# Side-chain substitutions in a minibinder against a Pseudomonadota restriction endonuclease

Target sequence: MSEVESNTNVIENTTTSSQLDVIVRTAMKAIASEIAKNPRCLRDIEWRDLERVMREVFELLGFTTELTRSGKDGGFDIRLESKEHGETHVFLVEIKHWLASGKKPGSNVLSSLVDVVAKVGGKTKGILLSSSGFTRDILNGRTEIEQHTVRIAGRNKIVSLCQNYLESVEGVWTPTTSLSEMLLEGSD

Starting minibinder, 67 residues: EKIIYSEEEIEKLEEDMKEIKGENEDLYFVLRIIFRFFLRYRRKGDVDRAIKLFEILKEVADEFKSQ

The two are predicted to dock like this:
């Protein structure tokens, strides 16, 4: 029985892909719901898995995404792209998920991402997302150039992105601002 | 203070997830996250949340097998 079903690959893009998408979306909805309702559950997610979850969130919200392969592009996890009013916006997202250890990213982590973003050039911006927050050095000591080059956002931003994901899955989410503005909202 | 889901029920779900891992790694990673949430809530005695998550795991696994 199951072997016959798997041998119907000729029609896969229409029927099988649609059902598999529903299955994956149901599971992702459950994850996003738990993060939004009980952010402490982030401690039970491995850092690689959080990167995958956030990529799926960004994809549904409307970004084109690309995960960074280890050792090749170095210094960030996800490349986001949106096209808005004929202009392309690029964001390099670094996720620090050190909640289990209680460590927080500080000036060295920020400076590394600033350097990566500056190397790419143009209007590219960085986003440093941390599930555990930031050291006082970052919060109180960033230069204007660093702040314009890389924005920082904590657990609350991860939660709000998951909330936007849930609203989008329910079909009730309509952005009141551009994708790039929504992404930068609540960041510093 | 209730102990929900027998060891047999949990083992059956784990077997189903192991089969999914061999066929769809992306779906397996999502189920693994939900399963860890379930185990935590079950251990803490948060029955309502544990039941909700187990039913989602079972629904997803059953739906995948019916493909």
């Amino acid at each position: 029985m199951s072997e016959v079903e798997s041998n119907t690959n000729v029609i896969e893009n229409t029927t099988t892909s649609s059902q598999l998408d529903v299955i994956v979306r149901t599971a992702m909805k459950a994850i996003a719901s738990e993060i939004a309702k009980n952010p402490r559950c982030l401690r039970d997610i491995e850092w690689r898995d959080l990167e995958r979850v956030m990529r799926e969130v960004f994809e549904l919200l409307g970004f084109t995404t690309e995960l960074t392969r280890s050792g090749k592009d170095g210094g960030f996890d996800i490349r986001l792209e949106s096209k808005e009013h004929g202009e392309t916006h690029v964001f390099l997202v670094e996720i620090k998920h050190w909640l289990a250890s209680g460590k927080k990213p500080g000036s060295n982590v920020l400076s590394s991402l600033v350097d990566v973003v500056a190397k790419v050039g143009g209007k590219t911006k960085g986003i440093l997302l941390s599930s555990s927050g930031f050291t006082r050095d970052i919060l109180n000591g960033r230069t204007e150039i660093e702040q314009h080059t890389v924005r920082i956002a904590g657990r609350n931003k991860i939660v709000s992105l998951c909330q936007n994901y849930l609203e989008s899955v329910e079909g009730v989410w309509t952005p009141t601002t551009s994708l790039s503005e929504m992404l930068l909202e609540g960041s510093d | 203070e209730k102990i929900i889901y027998s060891e047999e029920e949990i083992e059956k779900l784990e077997e189903d997830m192991k089969e999914i891992k061999g066929e769809n790694e992306d779906l397996y990673f999502v189920l693994r996250i939900i399963f860890r949430f379930f185990l935590r809530y079950r251990r803490k005695g948060d029955v309502d949340r544990a039941i909700k998550l187990f039913e989602i795991l079972k629904e997803v696994a059953d739906e995948f097998k019916s493909q």

The site on the endonuclease was largely helical. It combined a nonpolar stretch (L20, I23, V24, A27, A30, I31) with a more polar region (E34, N38, D44, D49, R52) around C41 and I45. The binder's second helix lay across both, while its third helix and C-terminal end mainly followed the target from E34 to Q19.

All structures and binding effects here were computed rather than measured, and may be mistaken. Each step was compared with the baseline, the best design up to that point.

## Step 1: R49L

R49L ranked far lower and was discarded. Binder R49, in the third helix, had only grazed target N38, yet with leucine there the complex could not be modelled with confidence. So marginal a contact does not explain the size of the effect.

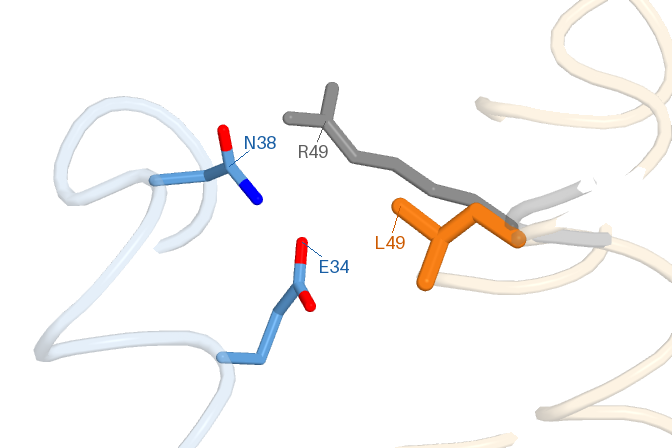
R49L near target E34 and N38, with the old side chain gray, the new one orange and target residues blue. Here and below, any dashes link polar atoms that lie close in one sampled model; some don't hold up in repeat predictions, and the text doesn't count them.

## Step 2: Q67L

Q67L was predicted to be beneficial and entered the baseline. The binder's terminal glutamine had rested against target Q19 and I23. Leucine kept both and also reached target L20, plausibly because a nonpolar side chain suits that end of the hydrophobic stretch.

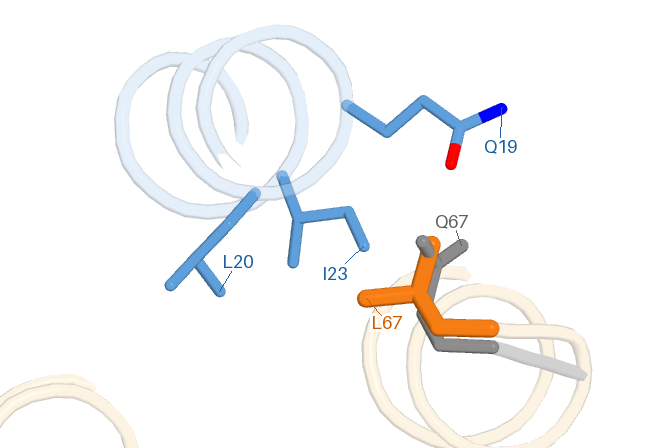
Q67L beside target Q19, L20 and I23.

## Step 3: V30L

V30L was computed to be favorable and was carried forward. In the binder's second helix, valine and leucine both met target A27, M28 and I31, while binder V60 lost a contact with target I23. Since position 30 gained no partner, the larger leucine may simply have filled the same nonpolar space better.

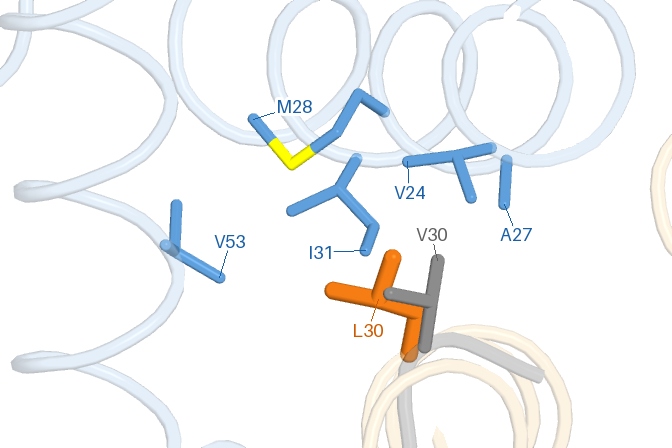
V30L among target V24, A27, M28, I31 and V53.

## Step 4: L30D

L30D was predicted to destabilize the complex severely, so leucine stayed. The binder shifted, and aspartate left target A27, M28 and I31 to touch V24 and form a salt bridge with target R52. Binder I33 moved from target I31 and I45 to R52 and V53, and binder L27 lost target I23. A carboxylate is costly to bury, which probably drove a rearrangement that new salt bridges, including binder R40 with target E34, could not offset.

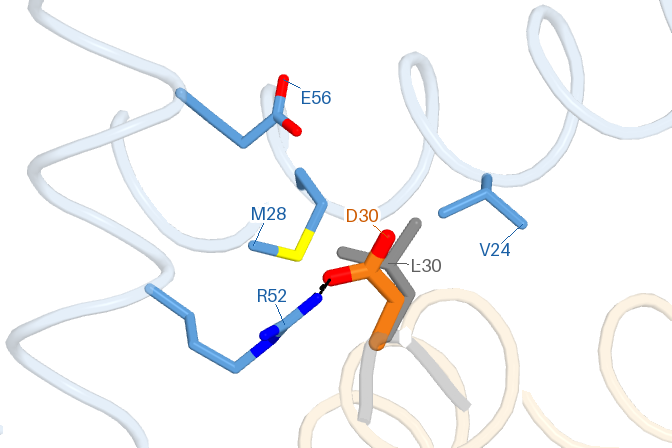
L30D with target V24, M28, R52 and E56, the old binder overlaid on the new pose.

## Step 5: L67H

L67H was predicted to be neutral and was not adopted. Histidine at the binder's terminus touched only target Q19, giving up leucine's contacts with L20 and I23. Those contacts therefore seemed dispensable, and reaching L20 was at best a partial explanation for the gain in step 2.

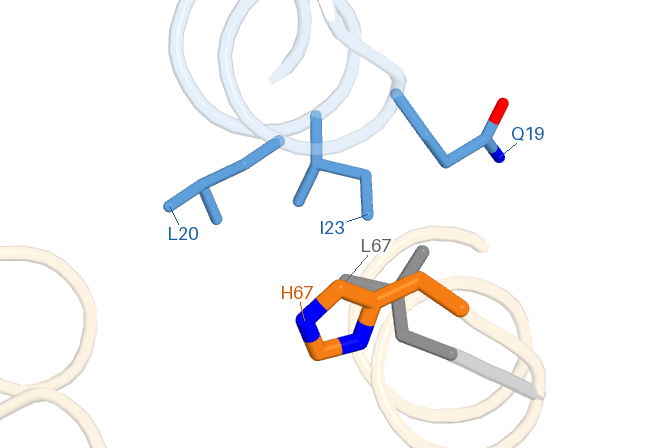
L67H beside target Q19, L20 and I23.

## Step 6: E63F

E63F ranked lower, and the baseline kept glutamate. Phenylalanine in the binder's third helix retained target I23 and added Q19, and binder V60 regained I23. However, binder L30 lost target A27 and binder I56 lost target A30. The bulky ring may have gained peripheral contact at the expense of central packing.

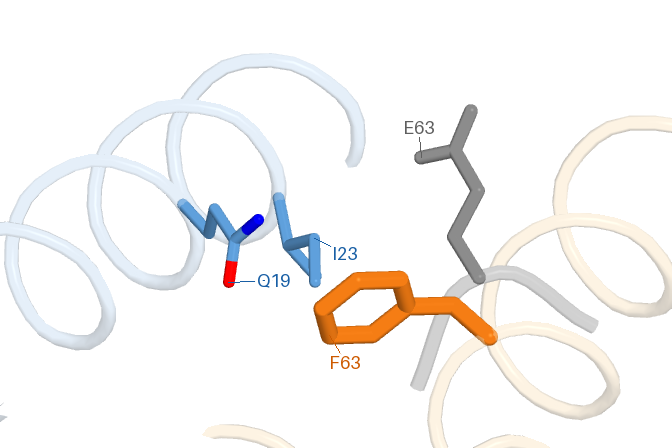
E63F next to target Q19 and I23.

## Step 7: F64I

F64I left the ranking essentially unchanged and was not retained. Near the end of the binder's third helix, phenylalanine had lain against target L20, whereas isoleucine met target I23. One hydrophobic contact apparently served about as well as the other.

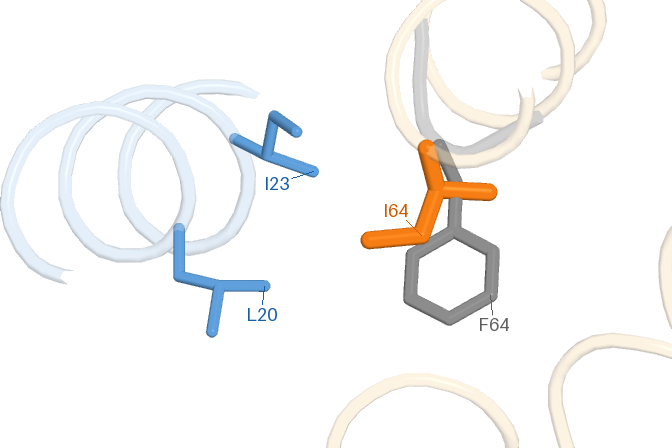
F64I with target L20 and I23.

## Step 8: E59K

The charge reversal E59K was predicted to be neutral, and the baseline stood. Glutamate in the binder's third helix had only brushed target T26, and lysine made no persistent contact with the target. The position probably lay too far out for its charge to matter.

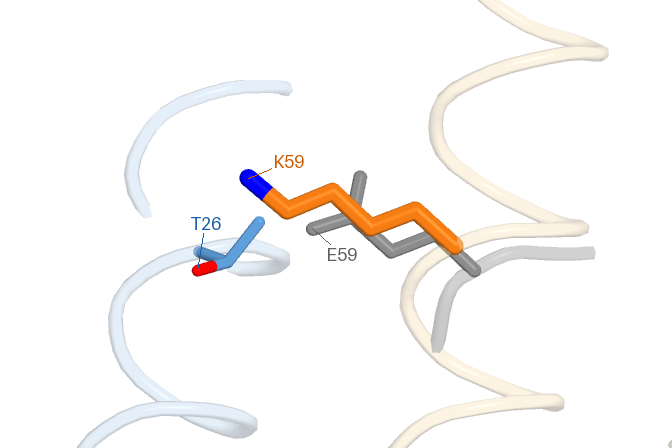
E59K near target T26.

## Step 9: F37H+R40K

F37H+R40K, both in the binder's second helix, was computed to be unfavorable and was dropped. Binder F37 had spanned target I31, E34, C41, D44 and I45, but the smaller, more polar histidine kept only C41 and I45. Lysine preserved the salt bridge from binder position 40 to target D44 but lost arginine's packing against it. Reduced coverage was a likely cause, although neither substitution was tested alone.

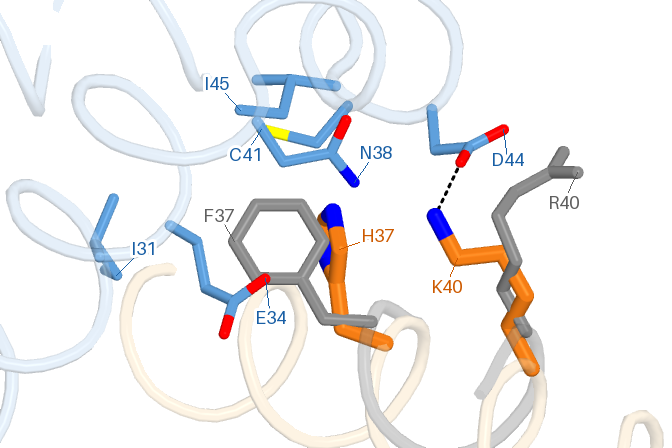
F37H+R40K among target I31, E34, N38, C41, D44 and I45.

## Step 10: I33H+L67W

I33H+L67W was predicted to be strongly deleterious and was rejected. In the binder's second helix, H33 kept isoleucine's contacts with target I31, I45 and D49 and added hydrogen bonds to D49 and the D44 backbone. Terminal W67 kept target Q19, L20 and I23 and gained a hydrogen bond to Q19.

Despite these and some added packing elsewhere, binder R32 lost its salt bridge with target D49, binder F29 lost target R52, and binder F37 lost target D44. A polar ring beside target I31 and I45 may have disturbed this region, but its effect could not be separated from that of tryptophan.

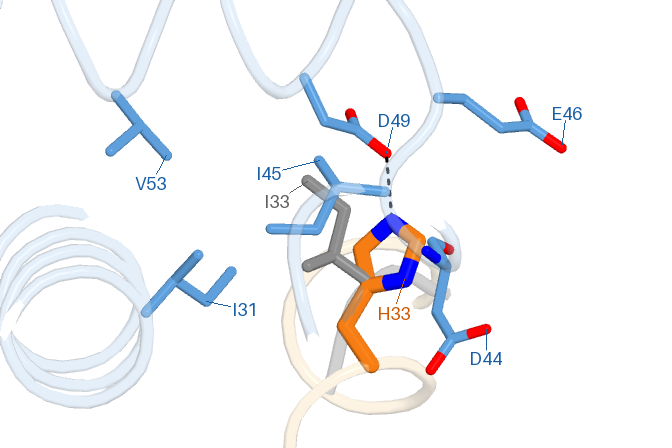
I33H among target I31, D44, I45, E46, D49 and V53.

## Step 11: V60Q

V60Q ranked level with the baseline and was not carried forward. In the binder's third helix, the longer glutamine kept valine's contact with target T26 and added I23. Binder L67 exchanged target I23 for T16, and binder I56 lost target A30, so gains and losses may have cancelled.

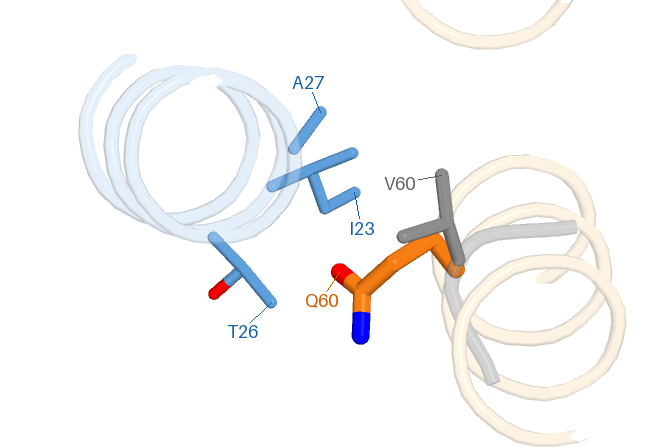
V60Q beside target I23, T26 and A27.

## Step 12: F29D

F29D was computed to be neutral, leaving the baseline as it was. Phenylalanine in the binder's second helix had leaned on target R52. Aspartate formed a salt bridge with that arginine but also sat close to the negative target D49, so repulsion may have offset attraction.

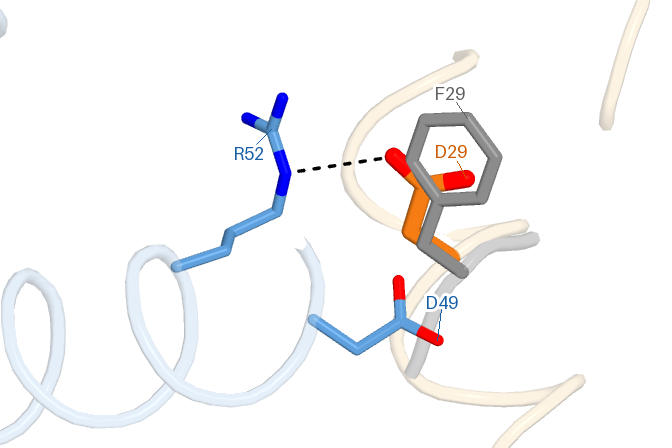
F29D with target D49 and R52.

## Step 13: F29R

F29R also ranked about the same as the baseline and was not kept. Arginine mirrored aspartate, pairing with target D49 while approaching the positive R52. Added packing of binder D26 against target R52, and of binder V60 against target I23, brought no net gain. Either charge at binder position 29 appeared to meet both a partner and a repelling neighbor.

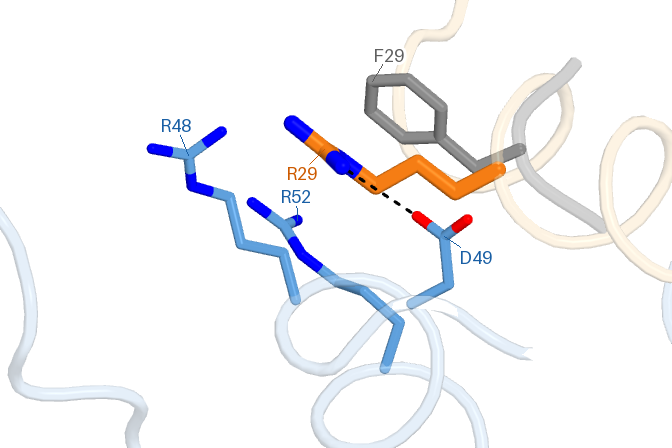
F29R near target R48, D49 and R52.

## Step 14: F29L+L53R

Together, F29L+L53R were predicted to be neutral, and neither was retained. Binder L29 touched target R52 as phenylalanine had. In the binder's third helix, R53 replaced leucine's packing against target E34 with a salt bridge. Binder Y41 lost its hydrogen bond to target N38, while binder K52 no longer lay near the like-charged target K37. These changes may have balanced one another.

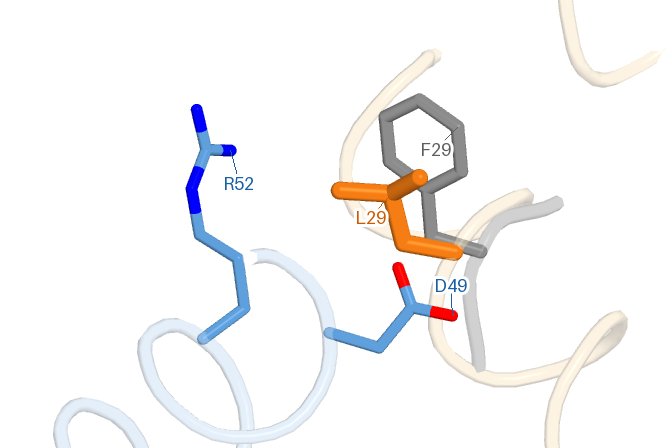
F29L beside target D49 and R52.

## Step 15: D26F+F29M

D26F+F29M was predicted to stabilize the complex and became the baseline. In the binder's second helix, D26 had formed a salt bridge with target R52. Phenylalanine instead lay against target V24, R52 and E56, while binder M29 kept the R52 contact and added target D49. Uncharged side chains can cover the aliphatic parts of charged residues without repelling either sign, which may explain the gain. Neither substitution was isolated, so the credit belonged to the pair.

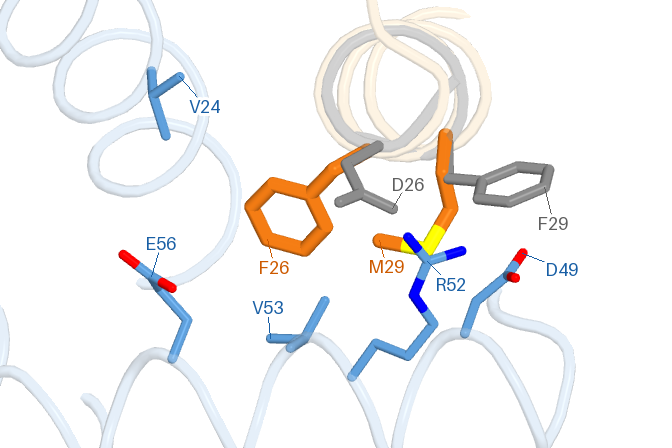
D26F+F29M among target V24, D49, R52, V53 and E56.

## Final design: D26F+F29M+V30L+Q67L

The best design overall carried D26F+F29M+V30L+Q67L. It ranked far higher than the starting minibinder, and its interface was predicted with confidence.

Final sequence: EKIIYSEEEIEKLEEDMKEIKGENEFLYMLLRIIFRFFLRYRRKGDVDRAIKLFEILKEVADEFKSL

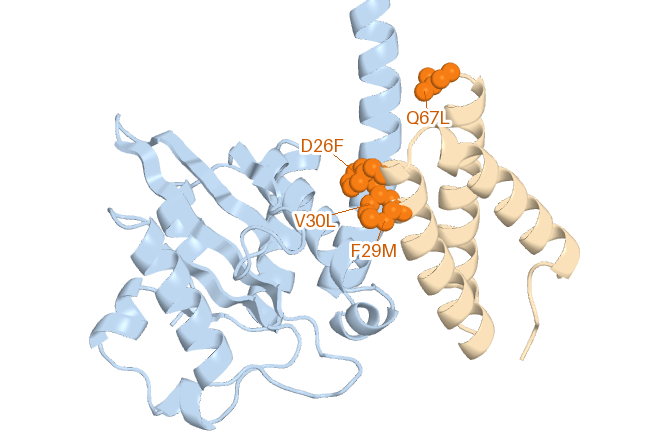
The whole final complex, with the target pale blue, the binder pale orange and side chains that differ from the start as orange spheres.

## What the predictions favor at this site

The predictions favored a hydrophobic face on the binder's second helix. Binder L27, L30, I33 and I34 covered the target's nonpolar surface from I23 to I31 and across to I45, with leucine preferred over valine at position 30. Binder F37 spread over the region around target C41, flanked by polar anchors from binder R40 to target D44 and from binder Y41 to target E34 and N38. Near target D49 and R52, the uncharged binder pair F26 and M29 was favored, whereas neither charge at position 29 helped.

The third helix and terminus added packing through binder I56, V60, E63, F64 and L67. Positions 59, 60 and 64 tolerated the alternatives tried, and at 67 leucine ranked above glutamine and level with histidine.

The predictions argued against aspartate at binder position 30, phenylalanine at 63 and leucine in place of R49. Histidine at 33 or 37 was also suspect, though each was tested only alongside another substitution. Overall, this target appeared to reward close nonpolar packing more than added salt bridges or hydrogen bonds.